The target is a Fido domain-containing protein from the Terrabacteria group.

Target sequence: MIVYLDEDDLVAAATAFLGHPPAVRDFGLLSSALARPAASMYGVEAYPALDEKAAALLLSVTKNHALIDGNKRLGWVAVRLFYALNGVRLVMPQDTAYALVVGVAAGEIDDVETVARRLAEHVVRRES

Starting antibody Fv, numbered sequentially along each chain: VH: QITLKESGPTLVKPTQTLTLTCTFSGFSLSTAGLKVSWIRQPPGKALEWLASIYYDDIEVYNPSLKSRLTVTKDTSKNQVVLTMTNMDPVDTATYYCARGTDDGFDYWGQGTLVTVSS VL: DIQMTQSPSSLSTSVGDRVTITCRASQDIWGFVAWYQQKPGKAPKLLIYDASTLQSGVASRFSGSGSGTDFTFTISSLQPEDVATYFCQQHDRLPATFGQGTKLEIK

The predicted pose of the binder on its target:
């Protein structure tokens, strides 16, 4: 069963890297980003694979601009947290992660499949 | 084409309030993601960010100066106004307004030198 | 607040030379650094943001690199019109903070 992030998870993550509580521009945009990985149409999940869910999360958090500052960082931290909650560790070099996040924010990488493939190259499943 | 221009007094006395107006064209500050910011540069020193006002009316201020600063906008006139109270000779600087996003300040005005002197 | 420290404070070199300017952040800013050019009597001009992304309309001889706390700005082959002061700026978090600048001159 997939564990999804909530607003408290994102706010806590943002607080950790900012060093203070985040200033939220629009809680509706934050909620929208959190809902995207679980999206479905006619009973069919839009993003059935874990890496696709993570990609959808990265795209929506990074691009929705729900915070005053730290949105790109929040997108990355959210993805790492999402994987961790689902028993997966994302081990992506800092430069690679940065290039991915910036490419997403600039609209140069804008499809879930491409983002999911990039993430999948750097995941390590935890042993039970 | 995108332009910004600062206007206001070039000489103020200590303790007076400075009011500067940024008039811009070629963009609307109602466009999502945009902000207009005030940044100053004392002679021979680093640039210092003062305040920003966003497309959705959010105002943010440099914490070291927050009690002295007010930024407002008039979207219908394409203007942003900075007010800075209790001016001191150390506040002598060139004051710029600049357009930007979270990625930085992509268009700047030419700046206006404000001298604070008795 | 994140302090940005540039080096060198000034640099004198020849047309055609490779120019390197460095900037260090007091805390990890990932890659959220911008570089500006300011010619005498003129406003700053954005050259690079996000460490390495070239602003539209900026010459390809300008480049940037780095991550974490250490960043480098490079002019691959200095041109006479590149005489200016160059500043780094972090855009990771508020307040926005700038390096003290590097004055570039031609010998």
């Amino acid at each position: 069963m997939i564990v999804y992030l909530d607003e408290d998870d994102l706010v806590a993550a943002a607080t950790a890297f900012l060093g203070h509580p985040p200033a939220v521009r629009d809680f509706g945009l934050l909620s929208s980003a959190l809902a995207r990985p679980a999206a479905s149409m006619y009973g069919v999940e839009a993003y059935p694979a874990l890496d696709e869910k993570a990609a959808a999360l990265l795209l929506s958090v990074t691009k929705n601009h729900a915070l005053i500052d730290g949105n790109k960082r929040l997108g990355w931290v959210a993805v790492r947290l999402f994987y961790a909650l689902n028993g997966v560790r994302l081990v992506m070099p800092q430069d690679t992660a940065y290039a991915l996040v910036v490419g997403v924010a600039a609209g140069e990488i804008d499809d879930v499949e491409t983002v999911a493939r990039r993430l999948a190259e750097h995941v390590v499943r935890r042993e039970s | 084409q995108i332009t910004l221009k600062e206007s206001g007094p070039t000489l103020v006395k200590p303790t007076q309030t400075l009011t500067l107006t940024c008039t811009f064209s070629g963009f609307s500050l109602s466009t999502a993601g945009l902000k207009v910011s005030w940044i100053r540069q004392p002679p021979g020193k680093a640039l210092e960010w003062l305040a920003s006002i966003y497309y959705d009316d959010i105002e943010v201020y440099n914490p070291s100066l927050k009690s002295r600063l007010t930024v407002t906008k008039d979207t219908s006139k394409n203007q942003v106004v900075l007010t800075m109270t209790n001016m001191d000779p150390v506040d002598t600087a060139t004051y710029y307004c600049a357009r930007g996003t979270d990625d930085g300040f992509d268009y700047w005005g030419q700046g206006t030198l404000v001298t604070v002197s008795s | 607040d994140i302090q940005m420290t540039q080096s060198p404070s000034s640099l004198s070199t020849s047309v055609g030379d490779r120019v390197t300017i460095t900037c260090r952040a007091s805390q990890d800013i990932w890659g959220f650094v911008a570089w500006y050019q300011q010619k005498p009597g003129k406003a700053p001009k954005l050259l690079i943001y996000d460490a390495s992304t070239l602003q539209s309309g900026v010459a390809s001889r300008f480049s940037g690199s780095g991550s974490g706390t250490d960043f480098t700005f490079t002019i691959s082959s200095l041109q006479p019109e590149d005489v200016a002061t160059y500043f780094c700026q972090q855009h990771d978090r508020l307040p926005a903070t700038f390096g003290q600048g590097t004055k570039l001159e031609i010998k």

All structures and changes in binding described here are computed, not measured, and may be mistaken.

The first trial makes the mutation I58F in the heavy chain's CDR-H2, where Ile58 rests against the target's Arg25 and Ile68. Predicted affinity is lower than for the starting design. The variant has no reliable modelled pose, so its contacts are unknown, but a rigid phenyl ring may fit poorly where the smaller, branched isoleucine sits.

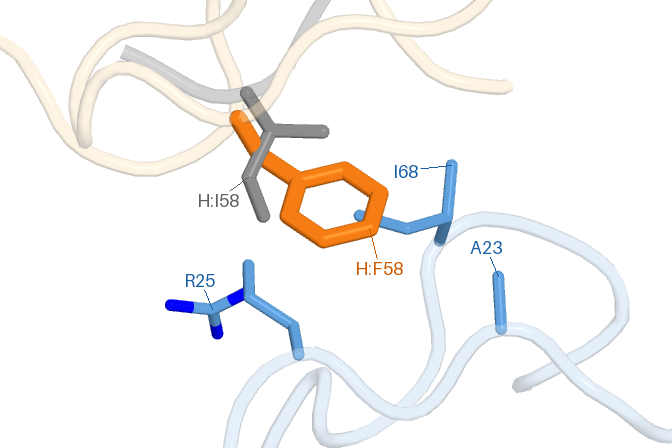
Heavy I58F beside target Ala23, Arg25 and Ile68, with the old side chain in gray, the new one in orange and target residues in blue. Throughout, dashed lines are the polar contacts of just the one model drawn; the discussion ignores those that don't recur across predictions.

Working again from the starting design, the next trial tests light A51V in CDR-L2. This alanine only grazes the target's Tyr98. By the score, valine is inferior. No dependable complex emerges, and such a faint original contact does little to explain the loss.

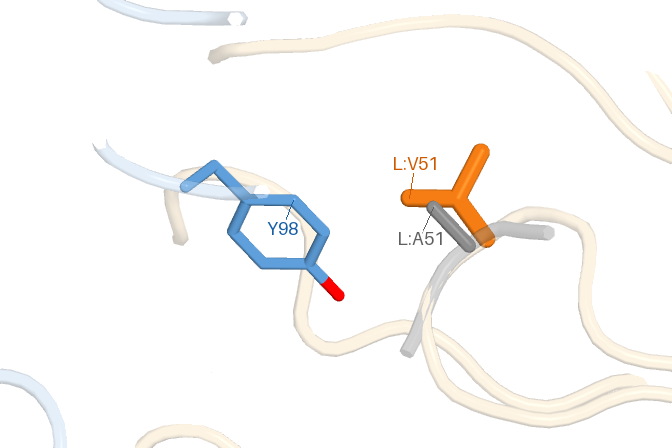
Light A51V near target Tyr98.

Heavy Asp103, in CDR-H3, forms a salt bridge with the target's Lys72. With the mutation D103W, predicted affinity is lower. Where the tryptophan would lie is uncertain, but it cannot supply the negative charge that pairs with the lysine, and its bulk may add to the cost.

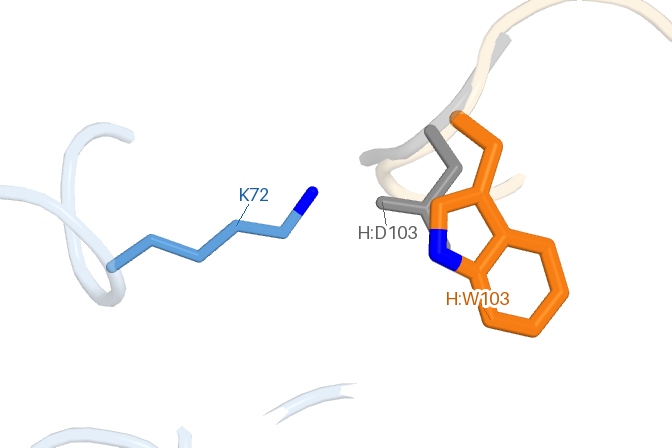
Heavy D103W beside target Lys72.

Another salt bridge joins light Asp92, in CDR-L3, to the target's Arg73. The mutation D92E keeps the charge and lengthens the side chain by one carbon. The variant is inferior by the score and cannot be placed on the target with confidence. The bridge may depend on the shorter reach of aspartate.

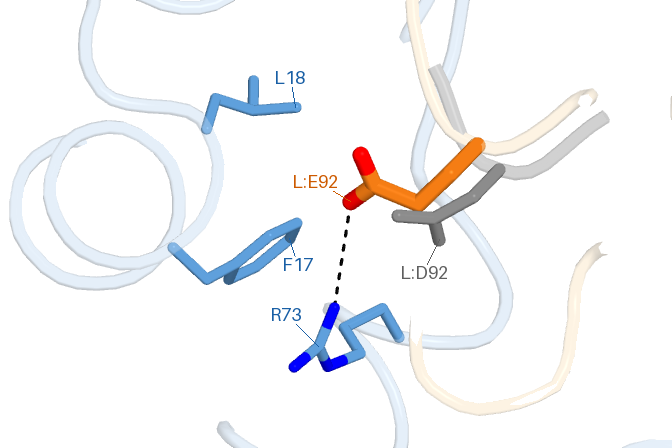
Light D92E with target Phe17, Leu18 and Arg73.

Light D92N is the complementary change to the same partner of target Arg73, keeping the size and removing the charge. Predicted affinity is lower here too, with the binding mode unresolved. Taken together, the two substitutions suggest that this position needs both the length and the charge of aspartate.

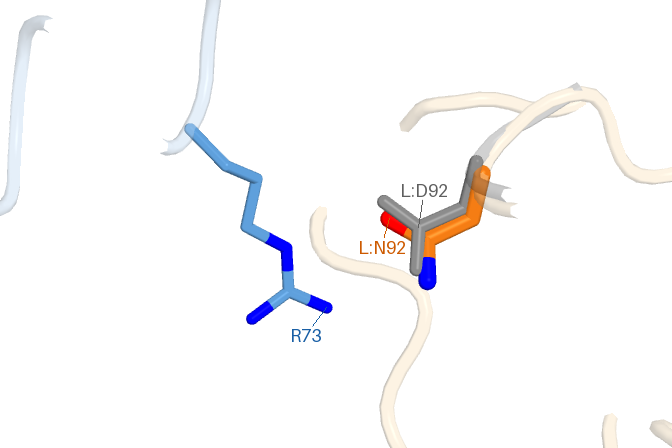
Light D92N, laid onto the earlier design's pose, beside target Arg73.

The next trial pairs heavy V60M in CDR-H2 with light I29W in CDR-L1. The valine brushes the target's Ile68, and the isoleucine just reaches its Arg73. The pair proves inferior by the score and yields no trustworthy pose. Larger side chains could disturb the packing of either loop, but the effects of the two cannot be separated.

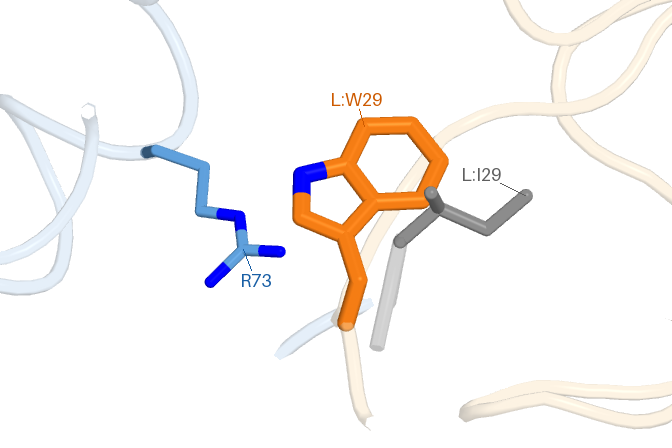
Light I29W near target Arg73.

Light D28E and I29T then alter neighbouring CDR-L1 residues. Asp28 hydrogen-bonds through its backbone to the target's Arg73, which Ile29 hardly contacts. Predicted affinity comes out lower, and the new contacts are uncertain. Either mutation might shift the loop, since even a backbone bond depends on the side chains that hold the backbone in shape.

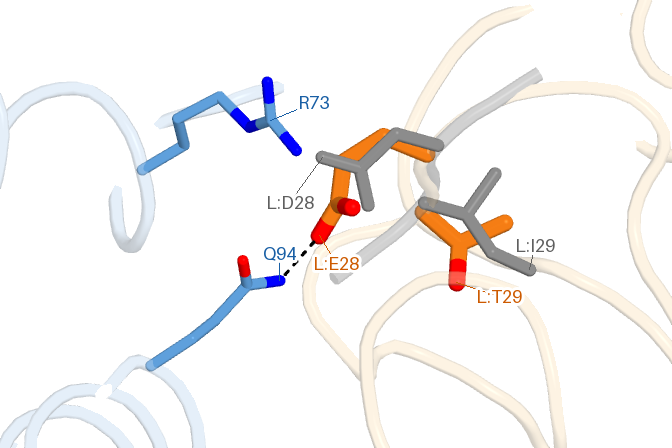
Light D28E and I29T with target Arg73 and Gln94.

In the same loop, light Trp30 nestles among the target's Arg73, Trp76, Gln94, Ala97 and Tyr98. W30F substitutes a smaller aromatic ring. By the score it is inferior to the starting design, which remains the best design so far. No clear pose is found, but phenylalanine probably covers too little of the helical surface that tryptophan spans.

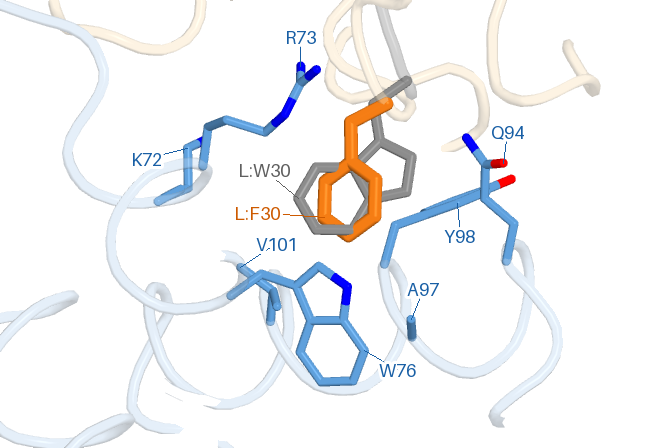
Light W30F among target residues including Arg73, Trp76, Gln94, Ala97 and Tyr98.

Light D50Y changes a CDR-L2 aspartate that forms a salt bridge with target Lys72, lies against target Val102 and hydrogen-bonds through its backbone to target Tyr98. Predicted affinity is far higher, and this becomes the best design so far.

Light Tyr50 gives up the salt bridge but retains the backbone bond, and it packs against both Tyr98 and Val102 of the target. Elsewhere, light Arg93 gains a hydrogen bond to the backbone of target Phe17. Covering this largely hydrophobic patch with a ring seems to be worth more than the charge pair, perhaps because heavy Asp103 already offers the lysine a partner.

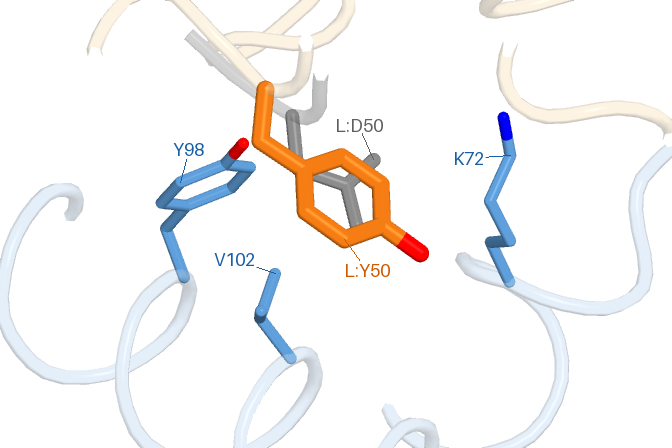
Light D50Y with target Lys72, Tyr98 and Val102.

With light Tyr50 carried forward, the next trial makes heavy Y55T in CDR-H2. In this design, heavy Tyr55 only skims the target's Arg25. The result is inferior by the score. Threonine makes no lasting contact with the target, so the ring may contribute through its slight touch or by supporting its own loop.

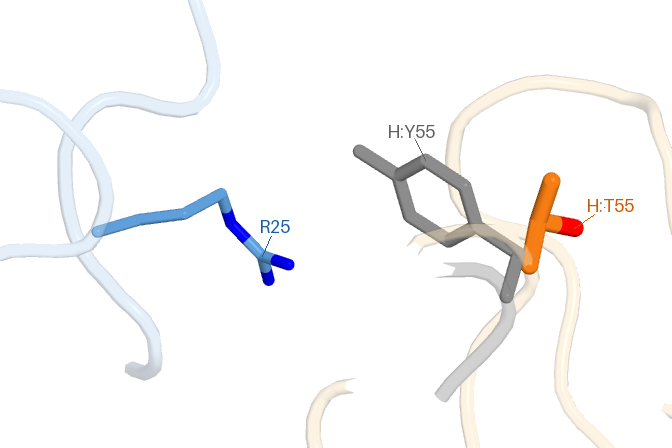
Heavy Y55T near target Arg25.

Heavy D102E lengthens a CDR-H3 aspartate that has only marginal contact with the target's Ile68 and Lys72. Predicted affinity is far lower, and no convincing complex is modelled. The contacts do not account for so large a drop, although the short side chain might help set the loop's shape.

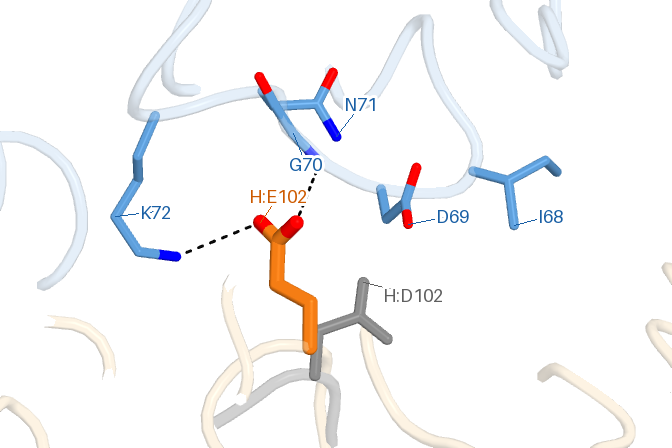
Heavy D102E beside the target stretch from Ile68 to Lys72.

Light Leu94, in CDR-L3, leans on the target's Asp69 and hydrogen-bonds to it through the backbone. L94R places a positive charge there. This variant is inferior by the score to the best design so far. Arginine still touches Asp69 and forms a salt bridge with it, but the backbone bond disappears. A charge pair on a long, flexible side chain may be poor compensation for that bond.

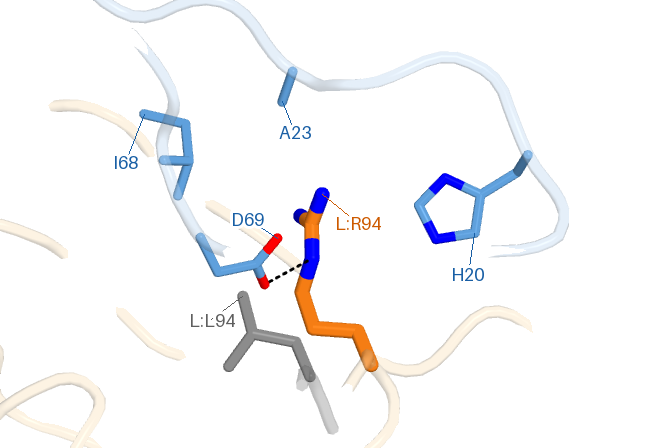
Light L94R with target His20, Ala23, Ile68 and Asp69.

Light D28Q returns to the CDR-L1 aspartate whose backbone bonds to target Arg73, this time changing it alone. The outcome is a much lower predicted affinity, with no well-defined pose. Glutamine is both longer and neutral, so it may unsettle the loop and weaken attraction to the arginine. A preference for the short acid would also fit the earlier trial containing D28E.

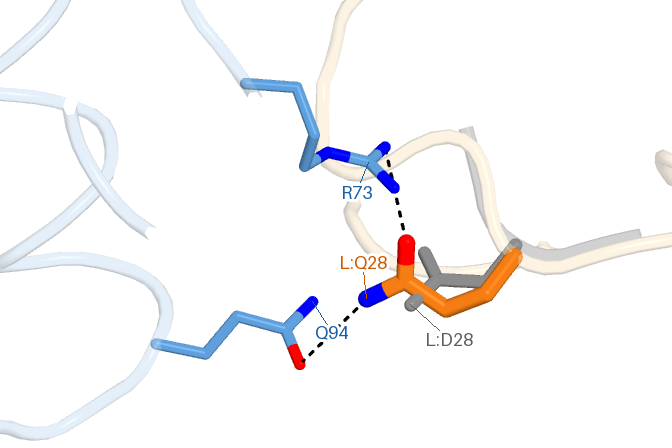
Light D28Q with target Arg73 and Gln94.

Light L94H puts histidine in place of the leucine that contacts target Asp69 through packing and a backbone hydrogen bond. It is superior by the score and joins light D50Y in the best design so far.

Histidine preserves both interactions and adds a side-chain hydrogen bond to Asp69. Adding a polar contact without losing the backbone bond plausibly separates it from arginine. The surroundings shift too: heavy Val60 takes over from heavy Ile58 against target Ile68, and light Arg93 settles against Asp69. Light Trp30 loses contact with target Ala97, as does light Phe32 with target Arg73.

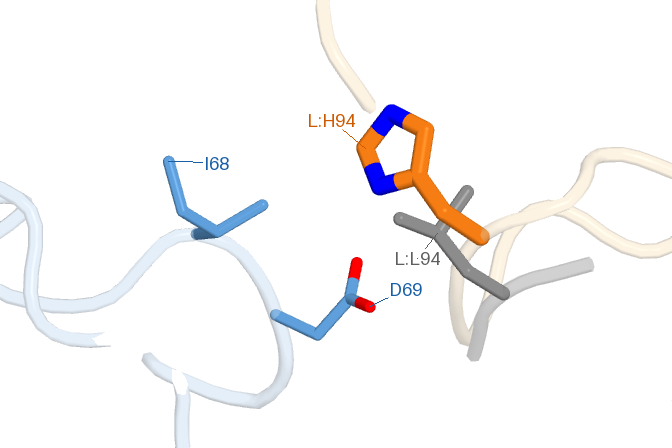
Light L94H beside target Ile68 and Asp69.

Heavy Y55W and light R93G are tried together. The CDR-H2 tyrosine lightly touches target Arg25. The CDR-L3 arginine now hydrogen-bonds to the backbone of target Leu18 and rests on target Asp69, while lying near the like charge of target Arg73. By the score, the combination is far inferior, and its placement is uncertain. Glycine would relieve any repulsion, but it also removes the side chain's contacts and loosens the loop. That may be the cost, though the bulkier tryptophan could also be responsible.

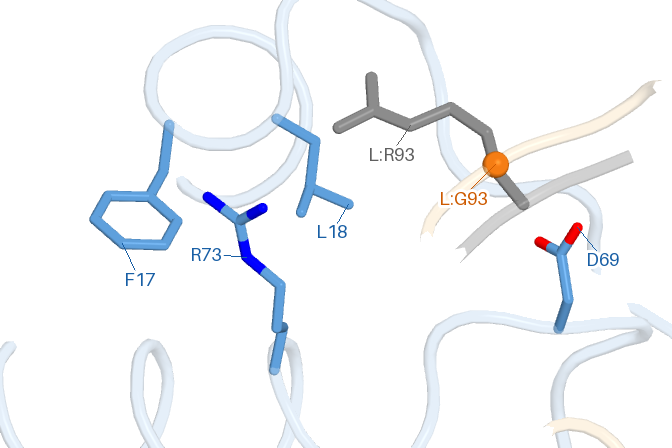
Light R93G with target Phe17, Leu18, Asp69 and Arg73.

Another paired trial combines heavy A32K in CDR-H1 with light G31L in CDR-L1. The alanine has no consistent target contact, while the glycine's backbone hydrogen-bonds to target Tyr98. Predicted affinity is higher, and both mutations are kept.

Heavy Lys32 reaches the backbone of target Lys63 with a hydrogen bond, and light Leu31 covers target Tyr98 and Val102. Framework residue Ser67 of the light chain also comes to rest on Tyr98. In exchange, that tyrosine loses its bonds to the backbone at light positions 31 and 50 and its contact with light Phe32, and heavy Val60 leaves target Ile68. The added hydrophobic cover, the lysine's bond or both may outweigh these losses, but neither mutation is tested alone.

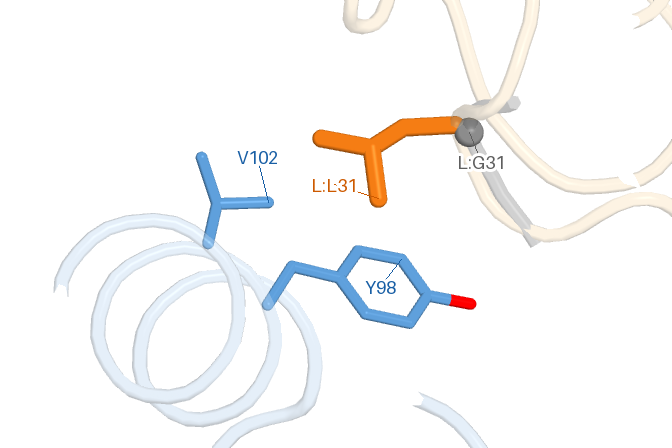
Light G31L beside target Tyr98 and Val102.

The best design overall carries heavy A32K with light G31L, D50Y and L94H. Its predicted affinity is far higher than that of the starting design, and its interface is modelled with confidence.

Final sequence: VH: QITLKESGPTLVKPTQTLTLTCTFSGFSLSTKGLKVSWIRQPPGKALEWLASIYYDDIEVYNPSLKSRLTVTKDTSKNQVVLTMTNMDPVDTATYYCARGTDDGFDYWGQGTLVTVSS VL: DIQMTQSPSSLSTSVGDRVTITCRASQDIWLFVAWYQQKPGKAPKLLIYYASTLQSGVASRFSGSGSGTDFTFTISSLQPEDVATYFCQQHDRHPATFGQGTKLEIK

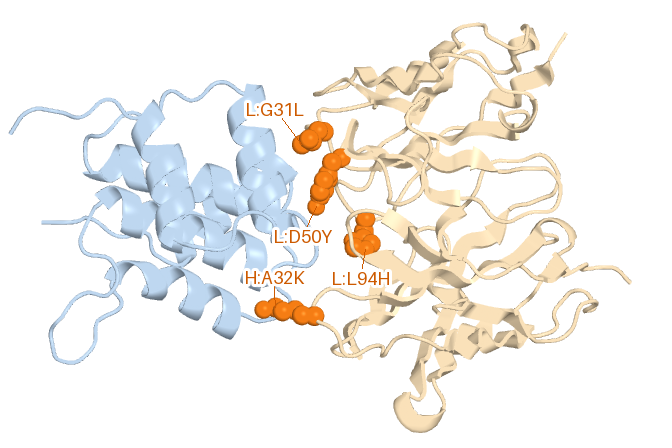
The whole final complex, with the target in pale blue, the binder in pale orange and the side chains that differ from the start as orange spheres.

Against this target, the predictions favor hydrophobic cover for the helical surface around Tyr98 and Val102. Tyrosine at light position 50 has the clearest support, alongside the broad ring of light Trp30, which also reaches target Arg73 and Trp76. Leucine at light 31 and a hydrogen-bonding lysine at heavy 32 are favored as a pair.

For the charged part of the site, the predictions favor aspartates: heavy Asp103 opposite target Lys72, light Asp92 and Asp28 by target Arg73, and heavy Asp102 despite its faint contacts. Target Asp69 is best served by histidine at light 94, which bonds through both side chain and backbone. Target Arg25 is met by heavy Tyr54, Asp56 and Ile58, though only the isoleucine has been varied.

The changes to avoid, by these predictions, are lengthening or neutralizing the aspartates at heavy 102 and 103 or light 28 and 92 in the ways tried, shrinking light Trp30 or heavy Tyr55, enlarging heavy Ile58 or light Ala51, and trading the backbone bond at light 94 for a salt bridge.